# Designing a minibinder for nucleoid-associated protein CMG00_01765

The target is nucleoid-associated protein CMG00_01765 from a Marinimicrobia bacterium.

Target sequence: MFPKGGNMSKLLKQAQSMKNEMDKAKEELGNLEVETKSSSGMIIVVSNGHKEIKSIKIDKSLLEEDKDFIEDAIIVAINSSNKNVDLQVEKKMSSITGGIMPGIPGF

Starting binder: SEEEEEEELRERFLEVLREFIEEARESKSGVLRRIVRDIMRPLLEIARRYLPDYWDELRKEDVVKEFERIIEEE

A model of the two together, with the target as the first chain:
Amino acid sequence: MFPKGGNMSKLLKQAQSMKNEMDKAKEELGNLEVETKSSSGMIIVVSNGHKEIKSIKIDKSLLEEDKDFIEDAIIVAINSSNKNVDLQVEKKMSSITGGIMPGIPGF
Amino acid sequence: SEEEEEEELRERFLEVLREFIEEARESKSGVLRRIVRDIMRPLLEIARRYLPDYWDELRKEDVVKEFERIIEEE
């Protein structure tokens, strides 16, 4: 049961707590590191859980191909990286969501 | 006064809602965006079910209408 004069304060505190848990989740995803190798192994993309690309490493043998081939290979590698990030974030979130999925007992 | 304190708390609550909205808009990950919405949904349920007097006033705010819209988008 809530005292009538204090209900807005409790709502604010719950909102702030939920925001803090969301901030923790964002920080953990920023620290997650996902490495993706293209099918040929010639391109390695490293990204975090927010899909910020940290590095792209290209094997020198790929640089012997024409411009269009190189550009297409990079696009494929980046798209594969984005898919892998989603998979890794899903696996990570099973441990995170227990901390950021609020229950509402006794509110 | 209690009226001034409640108005200050209401404004601070609206600011937290604005922060949630910004996070939902900025997220590039579909999984993270879904989790932001799952956090936002219980907060709105608290206001609707347990604080109906405050809800009648809060739901008039543009930020609350935007908050509801984001929750419903899935």
């Amino acid at each position: 049961m809530f005292p009538k004069g204090g209900n807005m304060s409790k709502l604010l505190k719950q909102a702030q707590s939920m925001k803090n848990e969301m901030d923790k989740a964002k920080e953990e995803l920023g620290n997650l590191e996902v490495e993706t190798k293209s099918s040929s192994g010639m391109i390695i993309v490293v990204s975090n859980g927010h899909k910020e690309i940290k590095s792209i490493k290209i094997d020198k043998s790929l640089l012997e191909e024409d411009k269009d081939f190189i550009e297409d290979a990079i696009i494929v590698a980046i798209n594969s990286s984005n898919k892998n990030v989603d998979l890794q974030v899903e696996k990570k979130m099973s441990s995170i969501t227990g901390g950021i999925m609020p229950g509402i007992p006794g509110f | 006064s209690e009226e001034e304190e409640e108005e200050e708390l209401r404004e601070r609550f609206l600011e937290v809602l604005r922060e949630f909205i910004e996070e939902a808009r900025e997220s590039k990950s579909g999984v993270l965006r879904r989790i932001v919405r799952d956090i936002m949904r219980p907060l709105l349920e608290i206001a609707r079910r347990y604080l109906p007097d405050y809800w009648d006033e809060l739901r008039k705010e543009d930020v609350v209408k935007e908050f509801e819209r984001i929750i419903e988008e899935e």

All structures and binding changes here are computed predictions, not measurements.

## Trial 1

Do the binder replacements p.Val31Ala and p.Ile46Met make it a weaker binder?

Prediction: Not weaker; stronger, in fact. Both lie in helix 2. Ala31 loosens its hold on target Val89, while flexible Met46 trades target Ile104 for Gln14, keeping Leu11 and Phe107. Binder Tyr50 gains a backbone hydrogen bond with target Asn7. Neither replacement can be credited alone, and the pair becomes the incumbent, the best design so far.

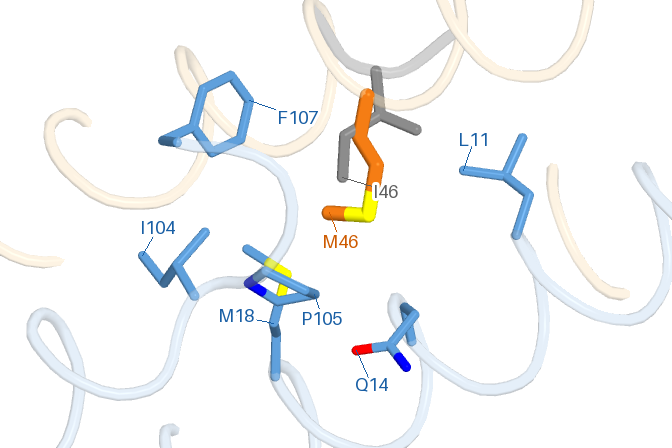
Replacement p.Ile46Met near target Leu11, Gln14, Ile104 and Phe107, with the old side chain gray, the new one orange and target residues blue. Throughout, dashed lines are the polar contacts of just the one model drawn; the text goes by what most predictions agree on, which may be fewer bonds.

## Trial 2

Is binding impaired by p.Ile35Ala?

Prediction: No, it is roughly preserved. Alanine still meets target Met93 from helix 2, so isoleucine's extra bulk seems dispensable. The incumbent stays.

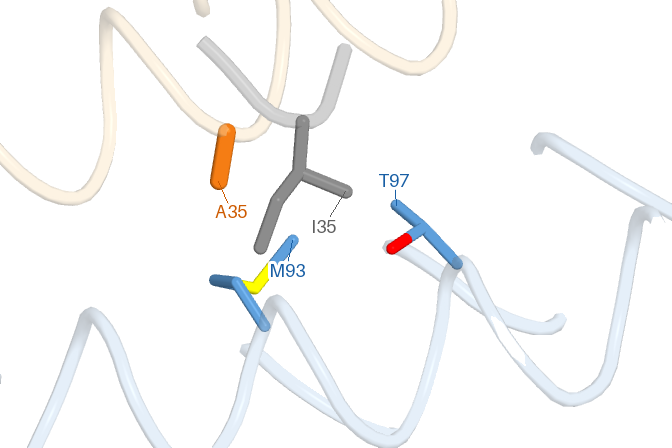
Replacement p.Ile35Ala beside target Met93 and Thr97.

## Trial 3

For binding, keep or toss p.Leu9Glu, p.Ser29Thr, p.Ile35Ala and p.Pro42Arg?

Prediction: Keep; binding improves. In helix 1, Glu9 adds a hydrogen bond to target Ser9 that leucine's side chain cannot make. Loop residue Thr29 rests on target Lys51 and Val89, where serine only brushed the surface. Arg42 moves from target Ile104 and Phe107 to Met101, and Ala35 just grazes target Met93. Their separate contributions are unknown; all four enter the incumbent.

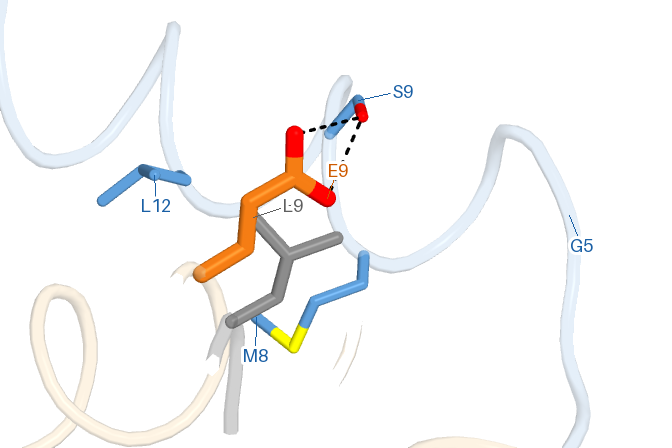
Replacement p.Leu9Glu beside target Met8, Ser9 and Leu12.

## Trial 4

Does p.Leu51Phe render the binder less effective?

Prediction: No; about equally effective. This loop residue keeps target Leu11 and exchanges Asn7 for Lys10, apparently an even trade. The incumbent stays.

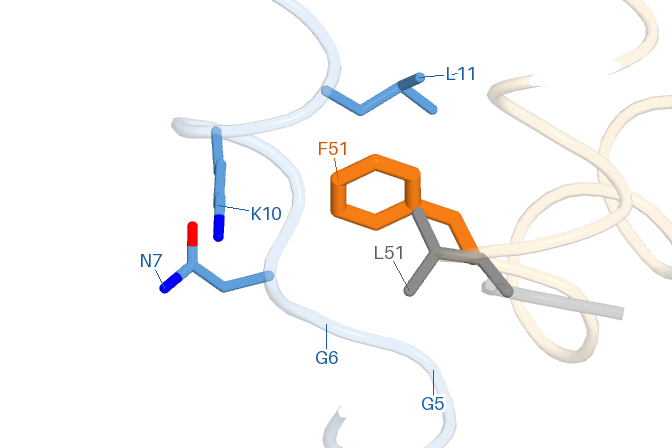
Replacement p.Leu51Phe near target Asn7, Lys10 and Leu11.

## Trial 5

Do p.Phe13Met and p.Met46Ala weaken binding?

Prediction: No, binding looks unaffected. Met13, in helix 1, loses target Met8 but still covers the nonpolar patch of Leu11, Leu12 and Ala15. Ala46 loses target Gln14, while binder Leu43 gains target Leu11, perhaps compensating. The incumbent stays.

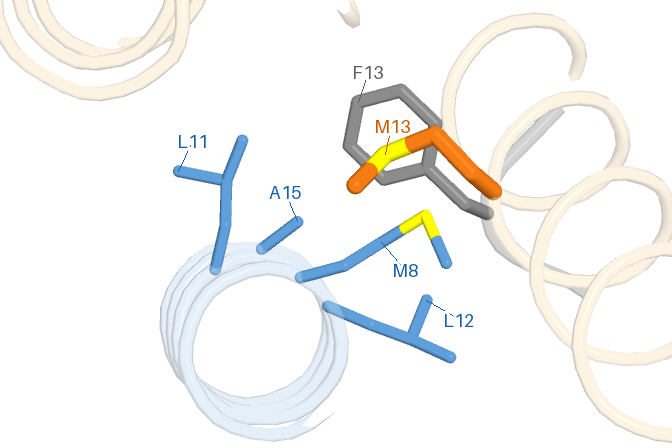
Replacement p.Phe13Met among target Met8, Leu11, Leu12 and Ala15.

## Trial 6

Might p.Arg12Met and p.Tyr50Lys make this a weaker binder?

Prediction: Not weaker, just about equivalent. Methionine lies against target Leu12 as arginine did. Lys50 gives up tyrosine's contacts with target Ile104 and Phe107, while binder Arg42 gains a hydrogen bond to the backbone of target Pro102. The incumbent stays.

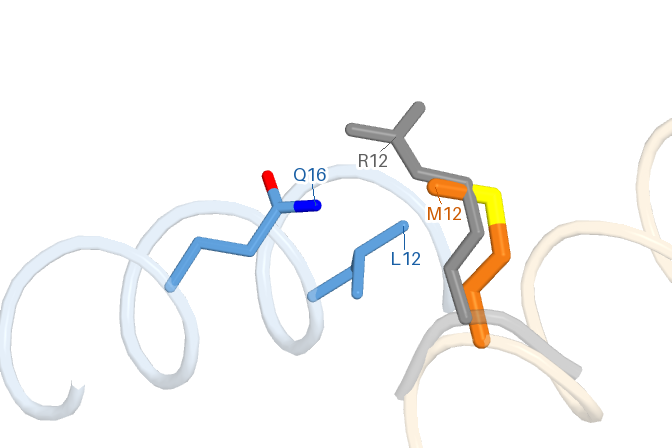
Replacement p.Arg12Met near target Leu12 and Gln16.

## Trial 7

Is binding impaired by p.Ala35Ser?

Prediction: No, it is essentially preserved. Both small residues only skim target Met93 and Thr97, so the added hydroxyl probably has little to gain or disturb. The incumbent stays.

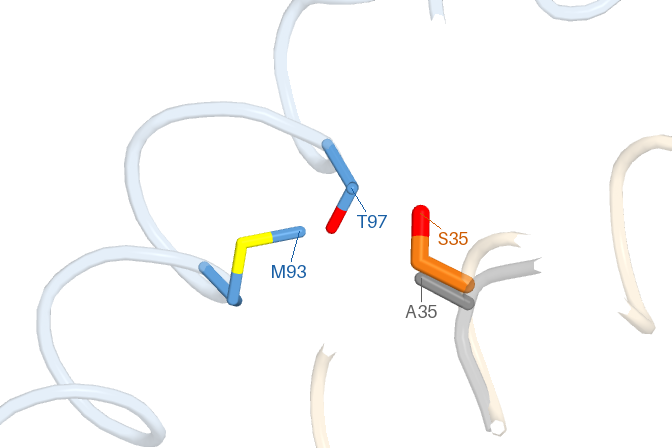
Replacement p.Ala35Ser near target Met93 and Thr97.

## Trial 8

For binding, keep or toss p.Glu6Asp and p.Phe13Tyr?

Prediction: Either; binding is about the same. In helix 1, the shorter Asp6 loses target Met8, while Tyr13 retains phenylalanine's contacts with target Met8, Leu11, Leu12 and Ala15. The patch appears to tolerate a hydroxyl on the ring. The incumbent stays.

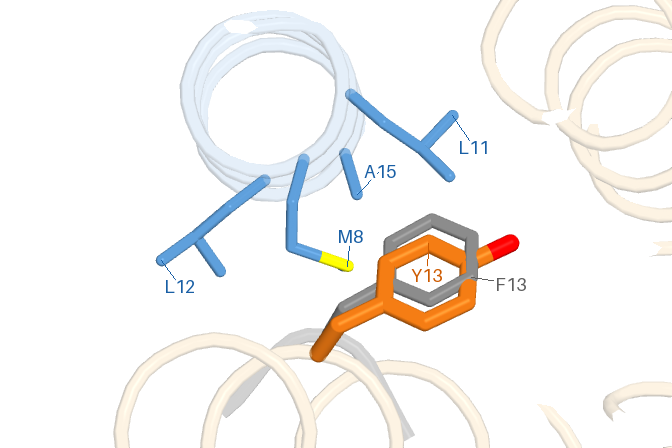
Replacement p.Phe13Tyr among target Met8, Leu11, Leu12 and Ala15.

## Trial 9

Do p.Glu6Lys and p.Tyr54Ser render the binder less effective?

Prediction: No; about equally effective. Lys6 loses target Met8, and Ser54, in a loop, abandons tyrosine's broad contact with target Phe2, Pro3, Asn7, Met8 and Leu11. The binder shifts, and new contacts with target His50, Phe107 and Leu11 may offset the losses. The incumbent stays.

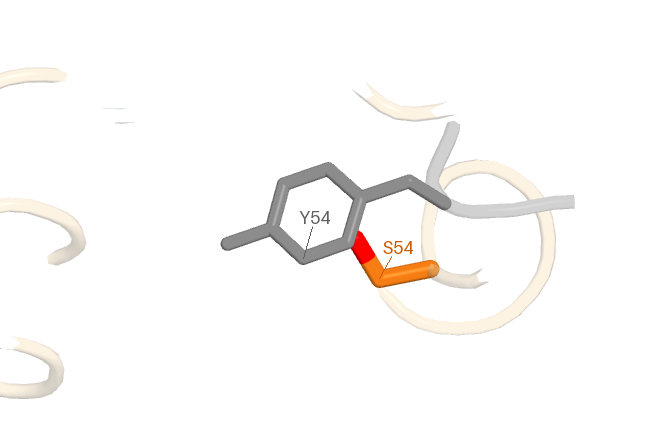
Replacement p.Tyr54Ser with the old binder laid onto the new pose and no target residue close enough to draw.

## Trial 10

Does p.Ile39Thr weaken binding?

Prediction: No, it strengthens it. This helix 2 position keeps target Met18 and exchanges Ile100 for Met22. Threonine is branched like isoleucine but smaller, which may let the helix settle better against the methionines. Binder Ala47 also gains target Leu11. The replacement enters the incumbent.

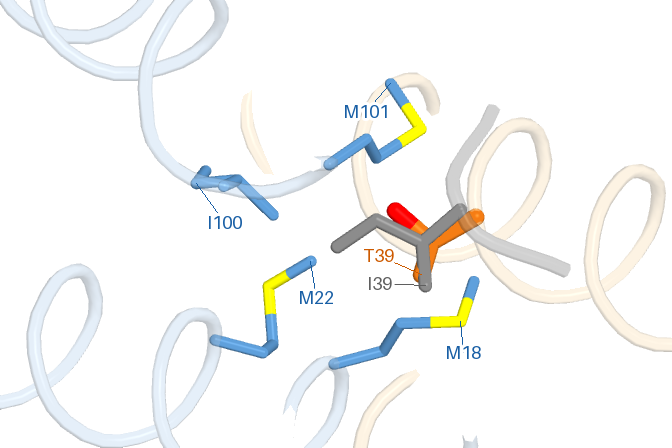
Replacement p.Ile39Thr near target Met18, Met22 and Ile100.

## Trial 11

Would p.Arg10Leu, p.Arg12Ile, p.Ser29Thr's successor p.Thr29Met, and p.Thr39Glu make this a weaker binder?

Prediction: Yes, a weaker binder. Leu10 gains target Phe2 and Met8, Ile12 keeps target Leu12, and Met29 spreads over the target's Gly49 to Lys51 loop. However, Glu39 leaves target Met18 and Met22 for Met101, and binder Lys28 loses its backbone hydrogen bond with target Lys51. A charge may suit the methionine patch poorly, though no replacement is isolated. The incumbent stays.

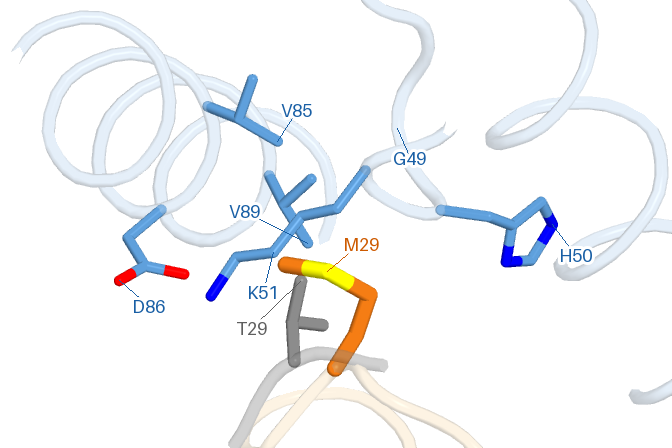
Replacement p.Thr29Met near target Gly49, His50, Lys51, Val85 and Val89.

## Trial 12

Is binding impaired by p.Leu51Val?

Prediction: No, it is roughly preserved. Valine falls short of target Leu11 but retains Pro3, Asn7 and Met8. Together with trial 4, this suggests some freedom in nonpolar size here. The incumbent stays.

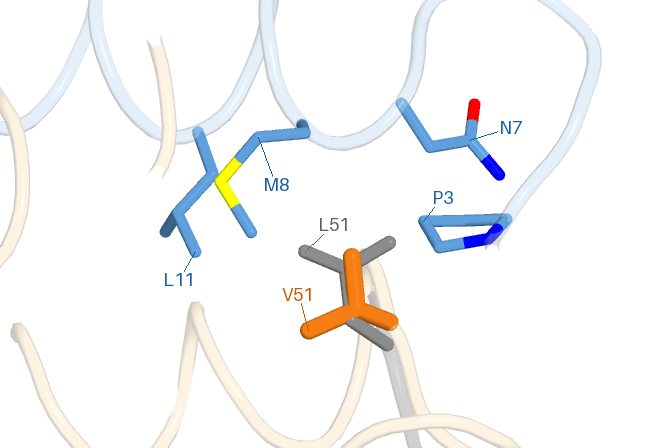
Replacement p.Leu51Val near target Pro3, Asn7, Met8 and Leu11.

## Trial 13

For binding, keep or toss p.Glu23Ile, p.Leu43Trp, p.Met46Thr and p.Leu51Tyr?

Prediction: Toss; binding worsens. Ile23, in helix 1, forfeits the salt bridge to target Lys26. Thr46 loses target Leu11, and Tyr51 loses target Pro3 and Met8. Trp43 adds a hydrogen bond to target Leu11's backbone, but its bulk may displace neighbors, since binder Phe13 loses target Ala15. The blame cannot be divided, and the incumbent stays.

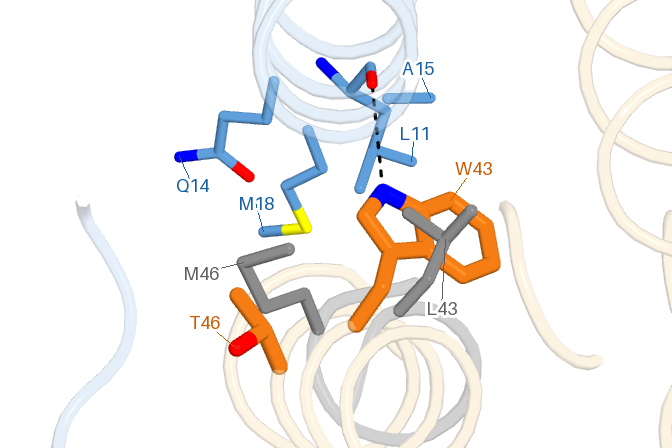
Replacements p.Leu43Trp and p.Met46Thr near target Leu11, Gln14, Ala15 and Met18.

## Trial 14

Does p.Arg12Tyr render the binder less effective?

Prediction: No; about equally effective. Tyrosine keeps target Leu12 and adds a hydrogen bond to Gln16, which may be worth little if water can satisfy the same groups. The incumbent stays.

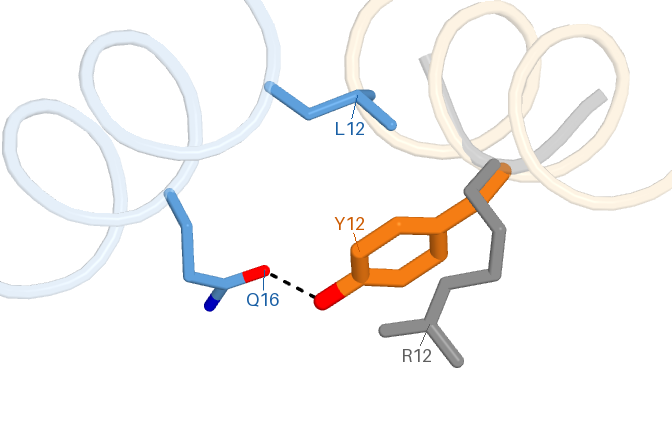
Replacement p.Arg12Tyr beside target Leu12 and Gln16.

## Trial 15

Do p.Phe20Tyr and p.Ala31Ser weaken binding?

Prediction: Yes, by a large margin. In helix 1, Tyr20 hydrogen-bonds to the target backbone at Ala15 and Lys19, but trades Met18 for Met22. Ser31 keeps target Val89 and loses Glu90 and Met93. Both put hydroxyls against largely nonpolar surfaces, and either could pay more for shedding water than it recovers. The incumbent stays.

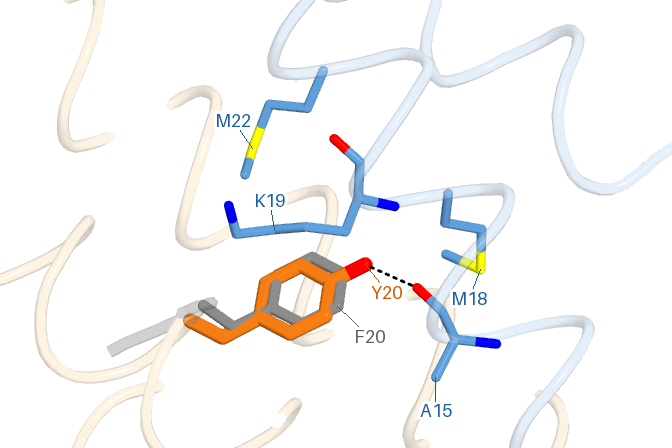
Replacement p.Phe20Tyr among target Ala15, Met18, Lys19 and Met22.

## Trial 16

Might p.Glu2Trp and p.Phe20Asp make this a weaker binder?

Prediction: Yes, weaker. Binder position 2 has no lasting target contact before or after. Asp20 loses target Met18 and scarcely reaches Lys19, so the missing nonpolar ring is the likelier cause, although it is not tested alone. The incumbent stays.

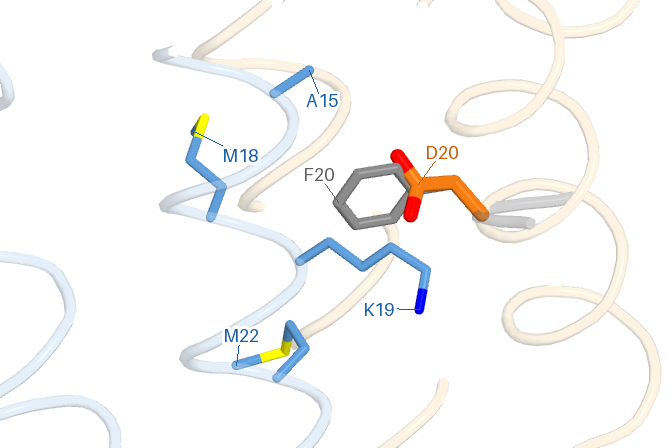
Replacement p.Phe20Asp near target Met18, Lys19 and Met22.

## Trial 17

Is binding impaired by p.Ala35Val and p.Leu51Phe?

Prediction: Yes, impaired. Val35 presses on target Met22 and Met93, which alanine only grazed, and Phe51 exchanges target Pro3 and Met8 for Lys10. Binder Ala31 loses target Met93, and binder Ala47 and Tyr50 lose target Leu11. Earlier incumbents tolerated Ile35 or Phe51, so the cost may depend on the combination or the changed surroundings. The incumbent stays.

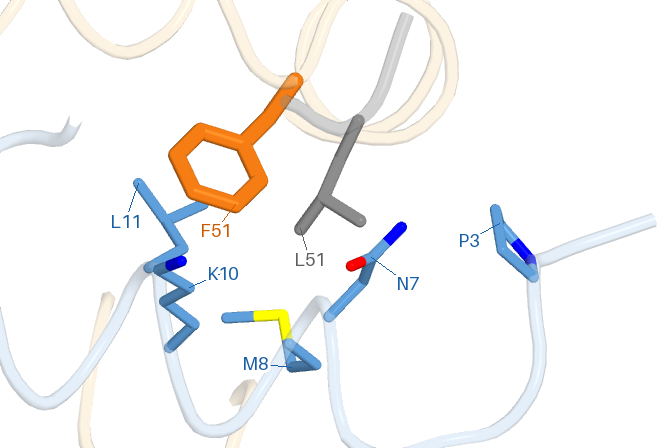
Replacement p.Leu51Phe near target Pro3, Asn7, Met8, Lys10 and Leu11.

## Trial 18

For binding, keep or toss p.Glu23Asp?

Prediction: Keep; binding improves. Glutamate formed a salt bridge with target Lys26, whereas the shorter aspartate pairs with both Lys19 and Lys26, despite remaining near the target's own Asp23. Binder Phe20 also gains target Met22, and binder Leu32 gains target Lys26. Better charge placement and closer packing plausibly explain the gain. The replacement enters the incumbent.

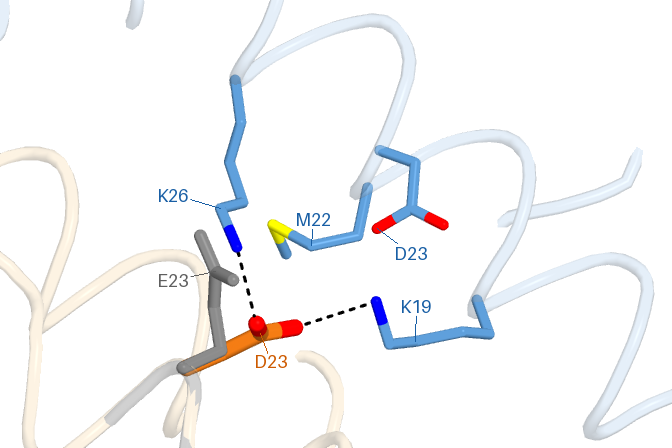
Replacement p.Glu23Asp near target Lys19, Met22, Asp23 and Lys26.

## Trial 19

Does p.Asp38Ala render the binder less effective?

Prediction: No; about equally effective. This helix 2 aspartate has no persistent target contact, and alanine merely brushes target Met101. The incumbent stays.

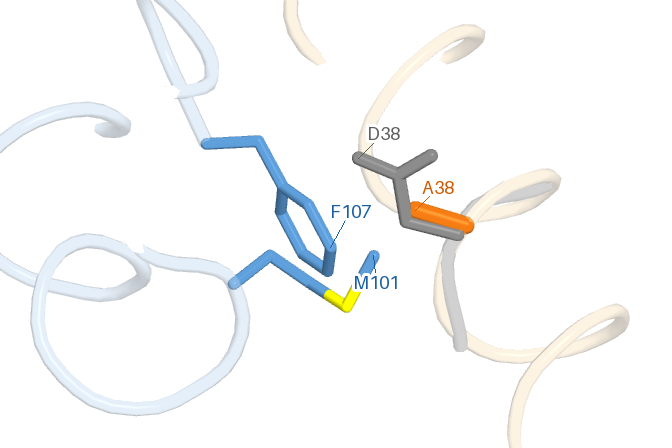
Replacement p.Asp38Ala near target Met101 and Phe107.

## The best design

The design from trial 18 is the overall best, with a confidently modelled interface and far better predicted binding than the start. It carries p.Leu9Glu, p.Glu23Asp, p.Ser29Thr, p.Val31Ala, p.Ile35Ala, p.Ile39Thr, p.Pro42Arg and p.Ile46Met.

Final binder: SEEEEEEEERERFLEVLREFIEDARESKTGALRRAVRDTMRRLLEMARRYLPDYWDELRKEDVVKEFERIIEEE

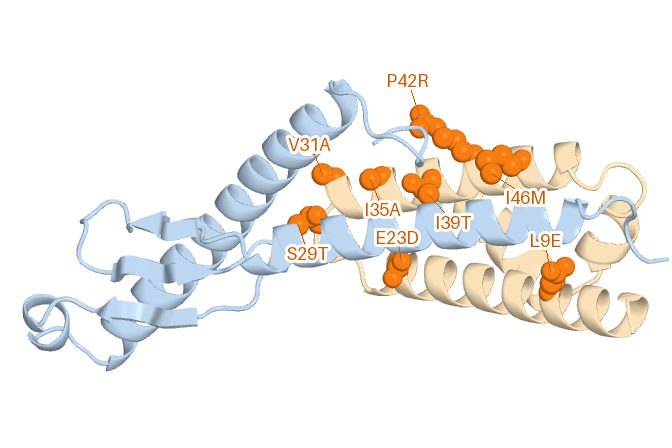
The whole final complex, with the target pale blue, the binder pale orange and side chains that differ from the start as orange spheres.

## What this target wants

The predictions favor nonpolar cover along the target helix from Met8 to Met22, supplied by binder Phe13, Val16, Phe20, Val36, Leu43 and Met46. Position 13 also accepts methionine or tyrosine in the combinations tried, and position 51 accepts leucine or valine against the target's N-terminal end.

The clearest preferences, each isolated by a single replacement, are threonine over isoleucine at binder position 39, beside target Met18, and aspartate over glutamate at binder position 23, between target Lys19 and Lys26. The best design also has small alanines at 31 and 35 facing the target's Val89 to Met93 stretch, Glu9 hydrogen-bonded to target Ser9, and Arg34 paired with target Glu90. Binder positions 12 and 38 appear permissive.

Evidence on what to avoid comes only from combined replacements. It argues against polar substitutes for Phe20, serine at 31, glutamate at 39, tryptophan at 43, losing the acid at 23, and enlarging 35 and 51 together. Extra contacts or hydrogen bonds do not by themselves ensure stronger predicted binding.